The surface covered by this binder was a shallow, mixed patch: two loops side by side, the edges of neighbouring strands, and one face of a helix near the chain's end. Greasy and aromatic side chains lay in its middle, with acidic groups around them. It belonged to the dinitrogenase iron-molybdenum cofactor biosynthesis protein from Planctomycetota, and the chain shown may be one domain of that protein. The binder was a nanobody, a single antibody domain that reaches its target mainly through three loops, CDR1, CDR2 and CDR3. The structures and binding effects described here are all model predictions, not experimental findings.

Target sequence: MKILITAAAPVLSAKVDEHFGRAAYFIIADTETDGFEAIENDNANALTGAGIASAQKVIKIKPEIVLTGSCGPKAEQLLTAANIKIRTGIKGTVEDALKSAGENC

Starting nanobody: QVQLVESGGGLVQPGGSLRLSCAASGFTFSRYGMNWYRQVPGQGLEWVTSILANGNTFYADSVKGRFTVSRDNPKSTVSLQMNSLKPEDTGVYYCMAEGYAKEYYPHWGQGTQVTVSS

Backbone model:
């Protein structure tokens, strides 16, 4: 299962970034393989439309689920229309979020 | 046993350069992301830079353009070239290794002091 997590830094010990559209990094992990990738989110400093632009970027990555603190309604609508699951209210570290997602599968 | 040993710290004048090194042992180095953190006096632990297992590098805004991270997987070392040092860069620099596998646990070194002062 490919999982995308919004993160404050490109490390597993980083805190989950609270806001999807302006998250500093996307961490991409697959529960069936070792390791992880990270992508800097160019949209973090966008003047407008960060949520929509970030959602479009995530859709190209095609994760099965997004883990984040919060997500604006337009971004959530785009992700849902693309059949990407989203879980909000995620707190703690990226590693904590990955562990919790693995246990619910 | 896992060990991370930092070296290369010291006293340097503003505008100077230092090269830190971190020697790793006791784990499969090539599968781990390697990170530099620093403890600045009066502040918490600050992420500085990462070099992931695939070789991609990331830098905190405060060090972009001045610091360069690299890794040597055959030698199990990660290096941090620090140029144009500022007094604000003063702190204890820690090497940290982490990976995502069946179990997650970060490995930390003991740190090396960097002091930037006239």
């Amino acid at each position: 299962m490919k999982i995308l997590i919004t993160a404050a830094a490109p490390v597993l010990s980083a805190k989950v970034d609270e806001h999807f559209g302006r998250a500093a990094y996307f961490i991409i992990a697959d529960t069936e393989t070792d390791g992880f990738e990270a992508i800097e989110n160019d949209n973090a400093n966008a003047l407008t439309g960060a949520g929509i632009a970030s959602a479009q970027k995530v859709i190209k990555i095609k994760p099965e689920i997004v883990l984040t603190g919060s997500c604006g309604p337009k971004a959530e609508q785009l992700l849902t229309a693309a059949n990407i699951k989203i879980r909000t209210g995620i707190k703690g570290t990226v590693e904590d979020a990955l562990k919790s997602a693995g246990e619910n599968c | 046993q896992v060990q991370l040993v930092e070296s290369g710290g010291g006293l340097v004048q503003p505008g100077g350069s230092l090269r830190l090194s971190c020697a790793a042992s006791g784990f499969t180095f090539s599968r781990y992301g390697m990170n530099w953190y620093r403890q600045v006096p009066g502040q918490g632990l600050e992420w500085v830079t990462s070099i992931l297992a695939n070789g991609n590098t990331f830098y905190a805004d405060s060090v972009k353009g001045r610091f360069t991270v690299s890794r040597d997987n055959p030698k199990s070392t990660v290096s941090l070239q620090m140029n144009s040092l500022k007094p604000e860069d003063t702190g204890v620099y820690y090497c940290m290794a982490e990976g995502y596998a069946k179990e997650y646990y970060p490995h930390w070194g003991q740190g090396t002091q960097v002091t930037v002062s006239s």

Residues were numbered sequentially along each chain, not by an antibody scheme. On the target, the first loop ran from Ala9 to Ser13 and the second from Asp34 to Phe36; Tyr25, Glu37, Ala38 and Glu40 came from strands, and Glu95, Leu98 and Lys99 from the helix. In the starting model, the binder's CDR2 residues Leu52 and Phe58 covered the strand edge and Phe36, while its CDR3 residues Glu98, Tyr100 and Tyr104 reached the first loop, the second loop and the helix. At the rim, binder Arg31 paired with target Asp34, and binder Lys64 with target Glu40. Framework residues Tyr37 and Trp47 also met the first loop. Each mutant below was compared with the best design so far, and it is worth guessing each outcome before reading on.

The first mutant carried p.Tyr104Arg, late in CDR3. The tyrosine had rested against the target's Leu12 and Glu95, bridging the first loop and the helix. The mutant was a poorer predicted binder, so the starting design was kept. Arg104 kept only a slight contact with Glu95, although binder Tyr100 picked up packing against target Asp34. Opposite charges alone evidently did not make up for the lost aromatic surface, which is probably why the exchange was unfavourable.

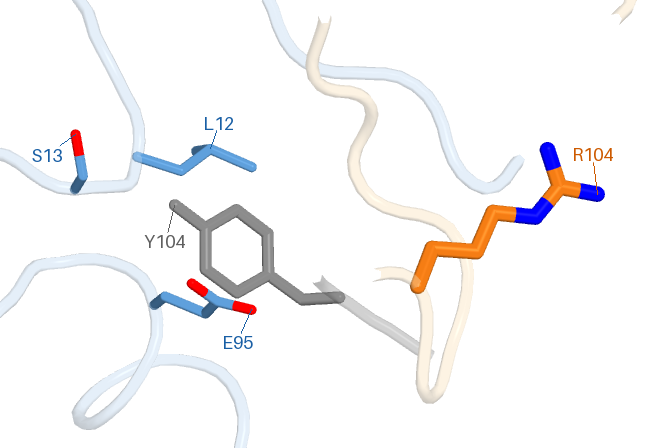
Close-up of p.Tyr104Arg with target residues Leu12, Ser13 and Glu95, the old side chain in gray, the new one in orange and the target in blue. Only one of the repeated predictions is pictured each time, with dashes for its possible hydrogen bonds; only those that persist from model to model count as bonds in the text.

The second mutant carried p.Gly33Ser, in CDR1. Glycine has no side chain, and Gly33 had made no lasting contact with the target. The substitution was predicted to improve binding, and Ser33 was carried forward. The serine now packed against the target's Phe36. A likely reason is that a small side chain added contact there without demanding much room.

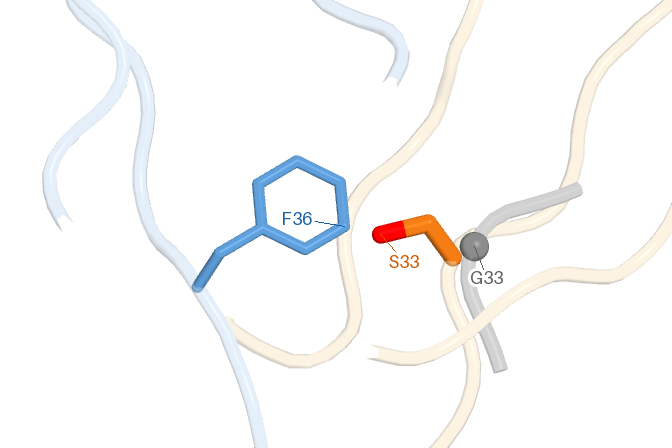
Close-up of p.Gly33Ser beside the target's Phe36.

The third mutant combined p.Leu52Ile in CDR2 with p.Glu98Gln in CDR3. Leu52 had packed on the target's Phe36, Glu37 and Ala38; Glu98 had packed on Val11 and Leu12, and its side chain had hydrogen-bonded to the backbone of Leu12. Together the substitutions were predicted to be severely damaging, and neither was kept. The model no longer placed the binder with confidence, so no new contacts could be read. Glutamine is close to glutamate in size but lacks its charge, which may have mattered, yet this pair could not show which substitution did the harm.

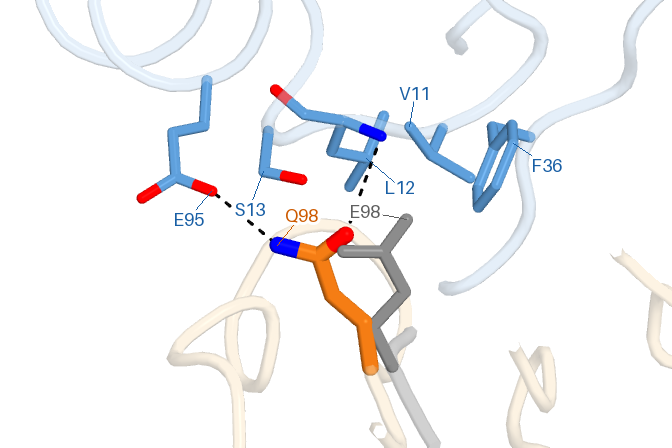
Close-up of p.Glu98Gln with target residues Val11, Leu12, Ser13, Phe36 and Glu95.

The fourth mutant changed only the CDR3 position, with p.Glu98Met. The glutamate it replaced had the same packing on target Val11 and Leu12 and the same hydrogen bond to the Leu12 backbone. Computed binding went down sharply, and Glu98 stayed. Once again the predicted complex was too uncertain to give a reliable list of contacts. Methionine can pack against greasy neighbours but carries no charge and cannot replace the carboxylate's hydrogen bond, a plausible reason for the loss.

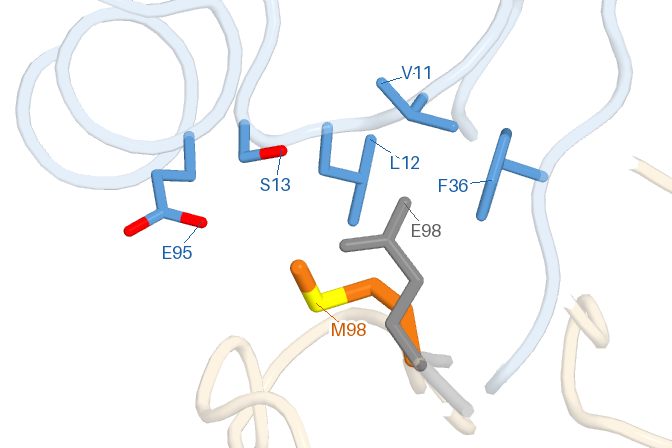
Close-up of p.Glu98Met with target residues Val11, Leu12, Ser13, Phe36 and Glu95.

The fifth mutant carried p.Arg31Lys, in CDR1. In the best design so far, Arg31 only grazed the target's Asp34, a weaker contact than the salt bridge modelled at the start. The substitution was predicted to be tolerated, with essentially no change, and the arginine was retained. Lys31 had no lasting contact with the target. Both side chains are positively charged, and so little contact was at stake that a neutral result is unsurprising.

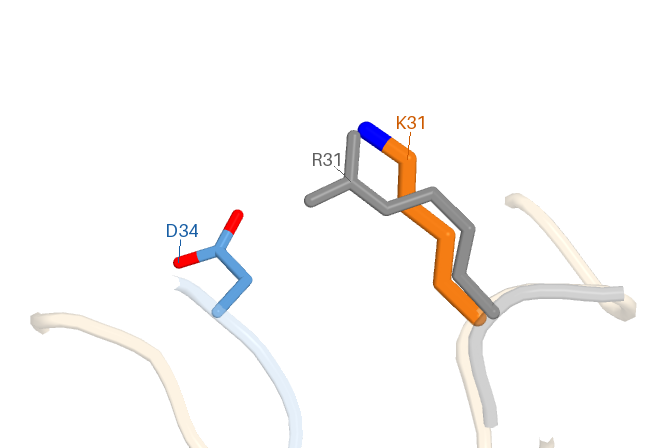
Close-up of p.Arg31Lys near the target's Asp34.

The sixth mutant paired two CDR3 substitutions, p.Glu98Asp and p.Tyr100Ala. Glu98 had held the first loop as before; Tyr100 had packed on the target's Ala29, Gly35, Phe36 and Leu98, with a hydrogen bond between its own backbone and that of Gly35. The pair was predicted to impair binding and was not adopted. Asp98 still hydrogen-bonded to the backbone of Leu12 and packed on that residue, but no longer on Val11. Ala100 touched only Asp34, and binder Phe58 lost its packing on target Ile39. Both new side chains are smaller, so lost packing is a reasonable explanation, though the two effects could not be separated.

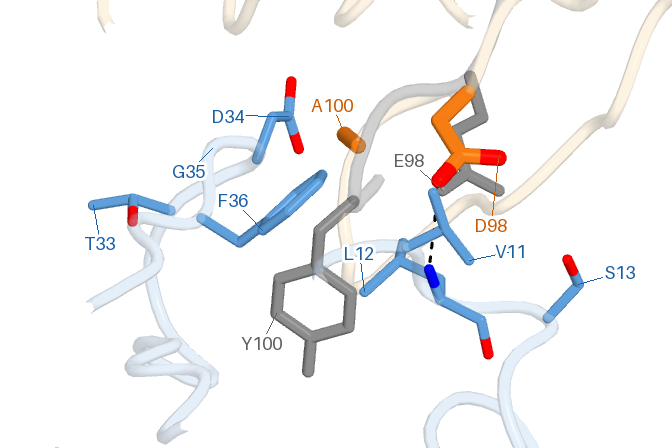
Close-up of p.Tyr100Ala and p.Glu98Asp with target residues Val11, Leu12, Ser13, Thr33, Asp34, Gly35 and Phe36.

The seventh mutant returned to CDR1 with p.Ser33Glu. Ser33 had been packing on the target's Phe36. The change was predicted to be strongly damaging, and Ser33 remained. The model gave no trustworthy placement for the mutant, leaving its contacts unknown. Glutamate is larger than serine and negatively charged, and a charge set against an aromatic side chain, with acidic Asp34 close by in the sequence, was probably unwelcome.

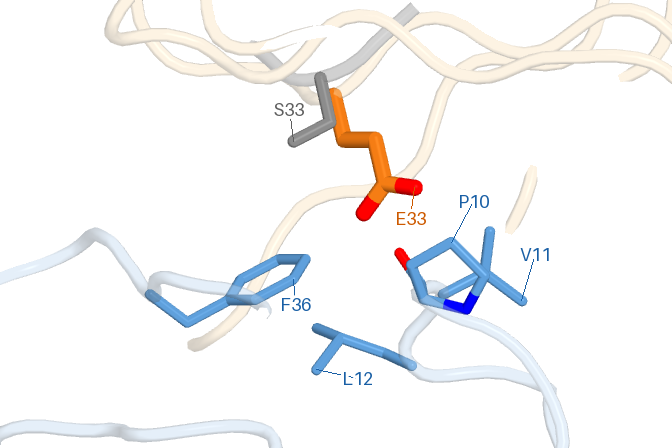
Close-up of p.Ser33Glu with target residues Pro10, Val11, Leu12 and Phe36.

The eighth mutant carried p.Phe58Tyr, in CDR2. The phenylalanine had packed on the target's Pro10, Tyr25, Ala38, Ile39 and Glu40. Predicted affinity fell steeply, and Phe58 was kept. Tyr58 still packed on Pro10, Tyr25 and Ala38 and even gained a hydrogen bond to the backbone of Ala38, while the contacts with Ile39 and Glu40 disappeared. The added hydroxyl makes the ring more polar, which may suit this greasy spot less well, but the contacts do not account for so large a drop.

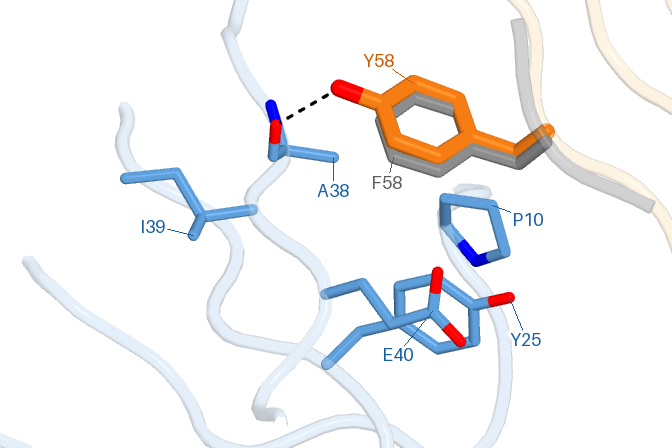
Close-up of p.Phe58Tyr with target residues Pro10, Tyr25, Ala38, Ile39 and Glu40.

The ninth mutant carried p.Leu52Lys, also in CDR2. Leu52 had packed on the target's Phe36, Glu37 and Ala38. This was a poorer predicted binder, and the leucine stayed. Lys52 formed a hydrogen bond to the backbone of Pro10 and packed on Pro10 and Phe36, and binder Glu98 gained packing on Phe36; the packing on Glu37 and Ala38 was gone. A new polar contact apparently did not repay the greasy surface given up for a charged chain.

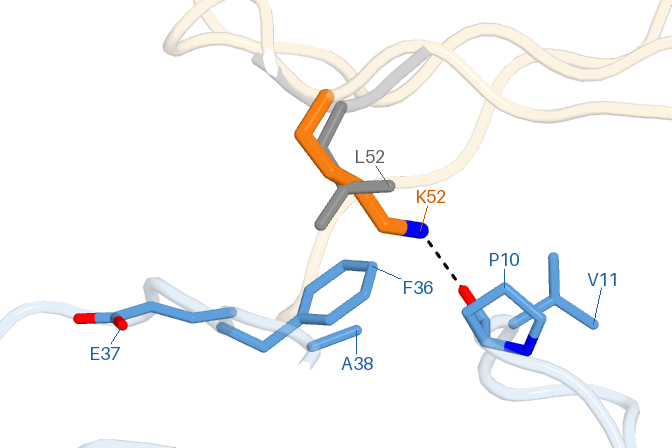
Close-up of p.Leu52Lys with target residues Pro10, Val11, Phe36, Glu37 and Ala38.

The tenth mutant combined p.Tyr32Phe in CDR1 with p.Leu52Tyr in CDR2. Tyr32 had made no lasting contact with the target, whereas Leu52 had its usual packing on Phe36, Glu37 and Ala38. Computed binding went up, and both substitutions were carried forward. Phe32 remained without a steady target contact. Tyr52 kept all three of leucine's partners, added packing on Pro10 and hydrogen-bonded to that residue's backbone; binder Tyr100 also gained packing on target Leu12. A side chain both aromatic and polar seems well matched to this spot, but the pair was tested together, so a contribution from Phe32 cannot be excluded.

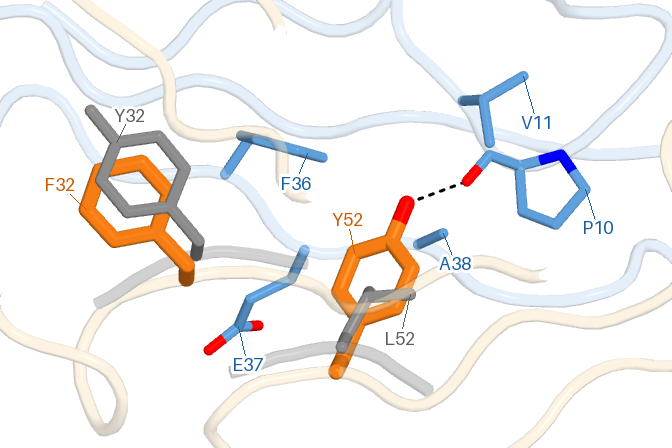
Close-up of p.Leu52Tyr and p.Tyr32Phe with target residues Pro10, Val11, Phe36, Glu37 and Ala38.

The eleventh mutant carried p.Tyr104Leu, in CDR3. Tyr104 was still packing on the target's Leu12 and Glu95. The substitution was predicted to impair binding, and the tyrosine was retained. Leu104 had no lasting contact with the target. Leucine is greasy but smaller than tyrosine, and it has neither ring nor hydroxyl, so its shorter reach may explain the loss.

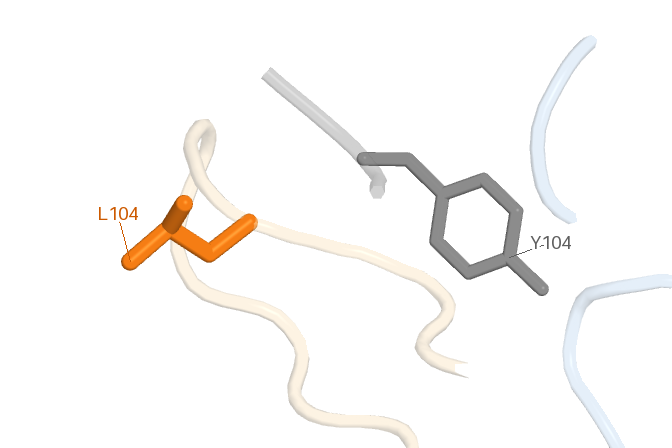
Close-up of p.Tyr104Leu, with the old binder laid onto the new pose and no target residue close enough to be drawn.

The twelfth mutant carried p.Tyr52Ala, in CDR2. It removed a side chain that had packed on the target's Pro10, Phe36, Glu37 and Ala38 and hydrogen-bonded to the Pro10 backbone. Predicted affinity dropped heavily, and Tyr52 was kept. Ala52 made no steady contact, and the loss spread: binder Ser33 and Tyr100 no longer packed on Phe36, nor Phe58 on Ile39. Alanine is probably just too small to fill the space, and this single substitution showed how much the model relied on the larger side chain.

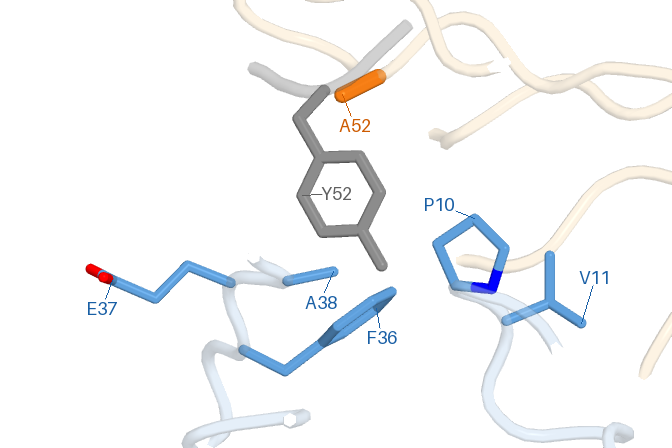
Close-up of p.Tyr52Ala with target residues Pro10, Val11, Phe36, Glu37 and Ala38.

The thirteenth mutant combined p.Arg31His in CDR1 with p.Tyr100Thr in CDR3. Arg31 had no steady target contact in the current model, while Tyr100 packed on the target's Leu12, Asp34, Gly35, Phe36 and Leu98. The two together were predicted to be tolerated, leaving binding about level, and neither was adopted. His31 also made no lasting contact, and Thr100 packed only on Asp34. Binder Lys102 gained packing on Asp34, while Ser33 lost its packing on Phe36. The contacts do not explain why so much lost tyrosine packing cost so little.

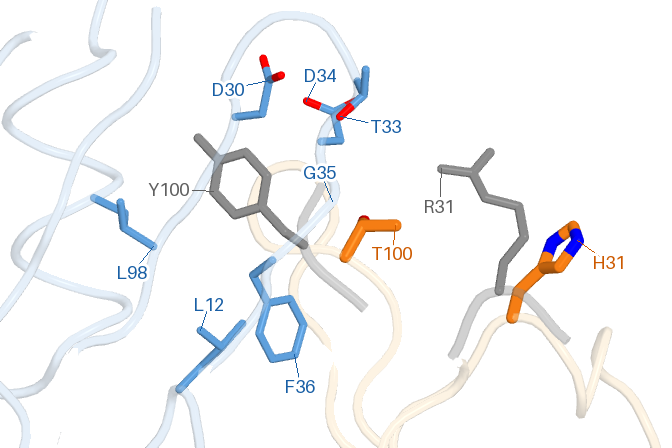
Close-up of p.Tyr100Thr and p.Arg31His with target residues Leu12, Asp30, Thr33, Asp34, Gly35, Phe36 and Leu98.

The fourteenth mutant combined p.Ser33Trp in CDR1 with p.Tyr104Ala in CDR3. Ser33 had packed on the target's Phe36, and Tyr104 on Leu12 and Glu95. The combination was a far poorer predicted binder, and both original residues stayed. Trp33 packed on Leu12 and Phe36, but Ala104 only just met Glu95. Binder Glu98 lost both its packing on Val11 and its hydrogen bond to the Leu12 backbone, and Phe58 lost Ile39. The bulky tryptophan may have disturbed its neighbours, though the alanine could equally have contributed.

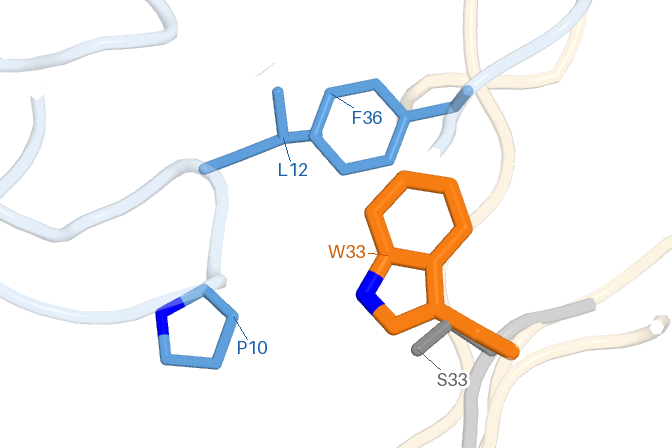
Close-up of p.Ser33Trp with target residues Pro10, Leu12 and Phe36.

The fifteenth mutant carried p.Tyr104Phe, which removed only a hydroxyl from the CDR3 residue packed on the target's Leu12 and Glu95. It was predicted to be damaging, to a moderate degree, and Tyr104 remained. Phe104 packed on Glu95, Leu98 and Lys99 but not on Leu12, and binder Tyr100 lost its Leu12 contact as well. The ring alone was evidently not enough; tyrosine's added polarity may suit a place between a greasy loop residue and an acidic helix residue.

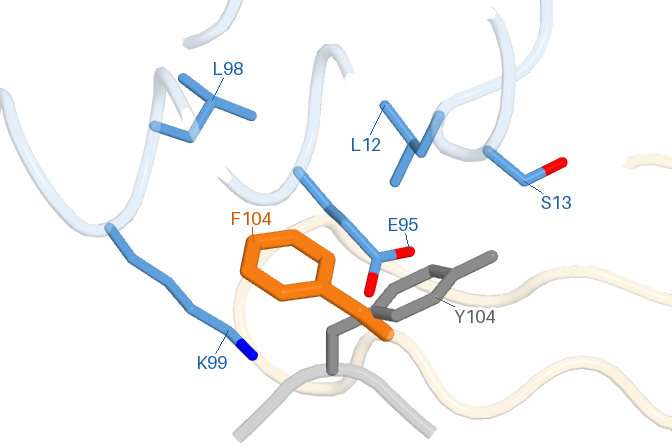
Close-up of p.Tyr104Phe with target residues Leu12, Ser13, Glu95, Leu98 and Lys99.

The sixteenth mutant carried p.Gly99Phe, in CDR3. Gly99 had only brushed the target's Leu12 and Phe36. The substitution was predicted to be advantageous, and Phe99 was carried forward. It packed on Asp34 and Gly35. Binder Arg31 regained its salt bridge with Asp34, and the backbone of Tyr100 again hydrogen-bonded to that of Gly35, while Phe58 lost Ile39 and Tyr100 lost Phe36. The large aromatic side chain probably helped by covering a stretch of the second loop that glycine had left open.

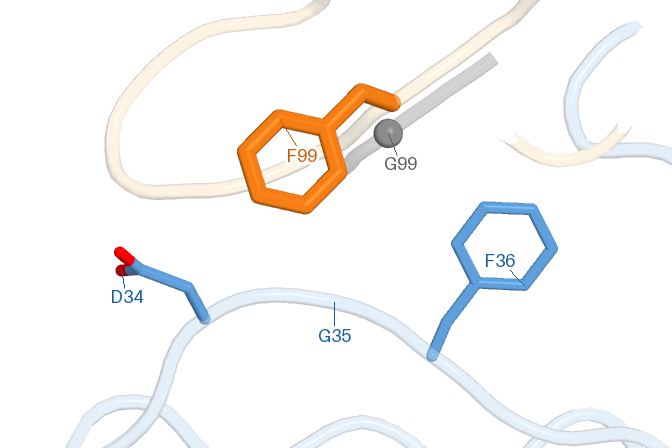
Close-up of p.Gly99Phe with target residues Asp34, Gly35 and Phe36.

The seventeenth mutant combined p.Tyr52Lys in CDR2 with p.Phe99Asn in CDR3. Tyr52 had packed on the target's Pro10, Phe36, Glu37 and Ala38 and hydrogen-bonded to the Pro10 backbone; Phe99 had packed on Asp34 and Gly35. Computed binding went down, and neither substitution was kept. Lys52 preserved the hydrogen bond and the packing on Pro10 and Phe36, but not on Glu37 or Ala38. Asn99 made only faint contacts with the second loop and Leu12. Binder Tyr100 shifted its packing towards Ala29, Thr31 and Phe36, away from Leu12, and Ala101 lost Asp34. Two aromatic side chains had given way to polar ones, a likely cause, though their shares could not be told apart.

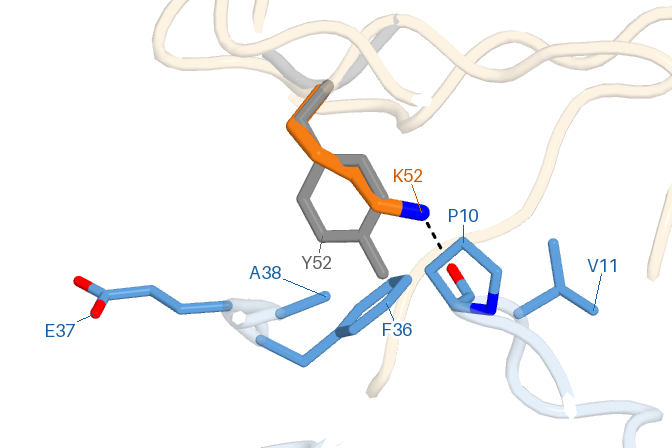
Close-up of p.Tyr52Lys with target residues Pro10, Val11, Phe36, Glu37 and Ala38.

The best design overall was therefore the sixteenth mutant, which differed from the start by p.Tyr32Phe, p.Gly33Ser, p.Leu52Tyr and p.Gly99Phe. It was a far better predicted binder than the starting design, and its interface was modelled with confidence.

Final nanobody: QVQLVESGGGLVQPGGSLRLSCAASGFTFSRFSMNWYRQVPGQGLEWVTSIYANGNTFYADSVKGRFTVSRDNPKSTVSLQMNSLKPEDTGVYYCMAEFYAKEYYPHWGQGTQVTVSS

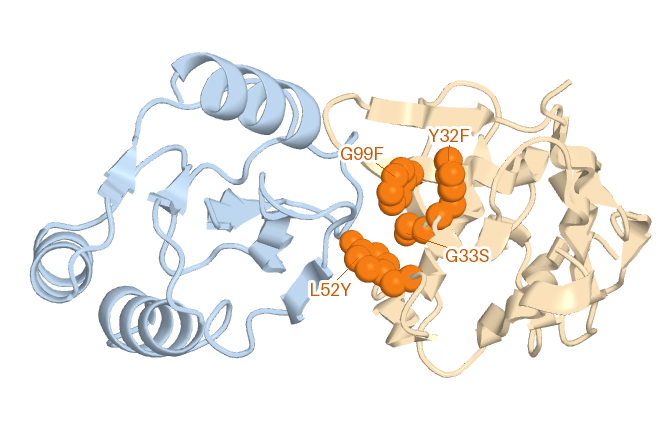
The whole final complex, with the target in pale blue, the binder in pale orange and the side chains that differ from the start as orange spheres.

What did this target want from a binder? Over the strand edge and Phe36, the predictions favored a large aromatic side chain with some polarity at binder position 52: tyrosine came out ahead of leucine, albeit alongside Phe32, while alanine and lysine did worse. At position 58 they favored plain phenylalanine, and even a single added hydroxyl was costly. Position 33, facing Phe36, suited a small serine. Glutamate there is best avoided, and tryptophan is doubtful, having been tried only together with Ala104.

Against the first loop, position 98 called for an acidic side chain that could reach the Leu12 backbone. Methionine failed on its own; glutamine and the shorter aspartate also fared badly, but each had a partner substitution. Between that loop and the helix, position 104 favored tyrosine, since arginine, leucine and phenylalanine were all poorer. Over the second loop, position 99 favored phenylalanine over glycine, with asparagine doubtful because it was tested only alongside Lys52.

Two positions gave looser guidance. Lysine at position 31 changed little, and so did histidine there paired with Thr100, so the charge facing Asp34 seemed helpful at most. Tyr100 made many contacts, yet threonine was tolerated in that same pair, and alanine was poorer only beside Asp98. Overall, the predictions favored broad aromatic cover on the two loops and the strand edge, one well-placed acid at Leu12, and no charge or excess bulk pressed against Phe36 from CDR1.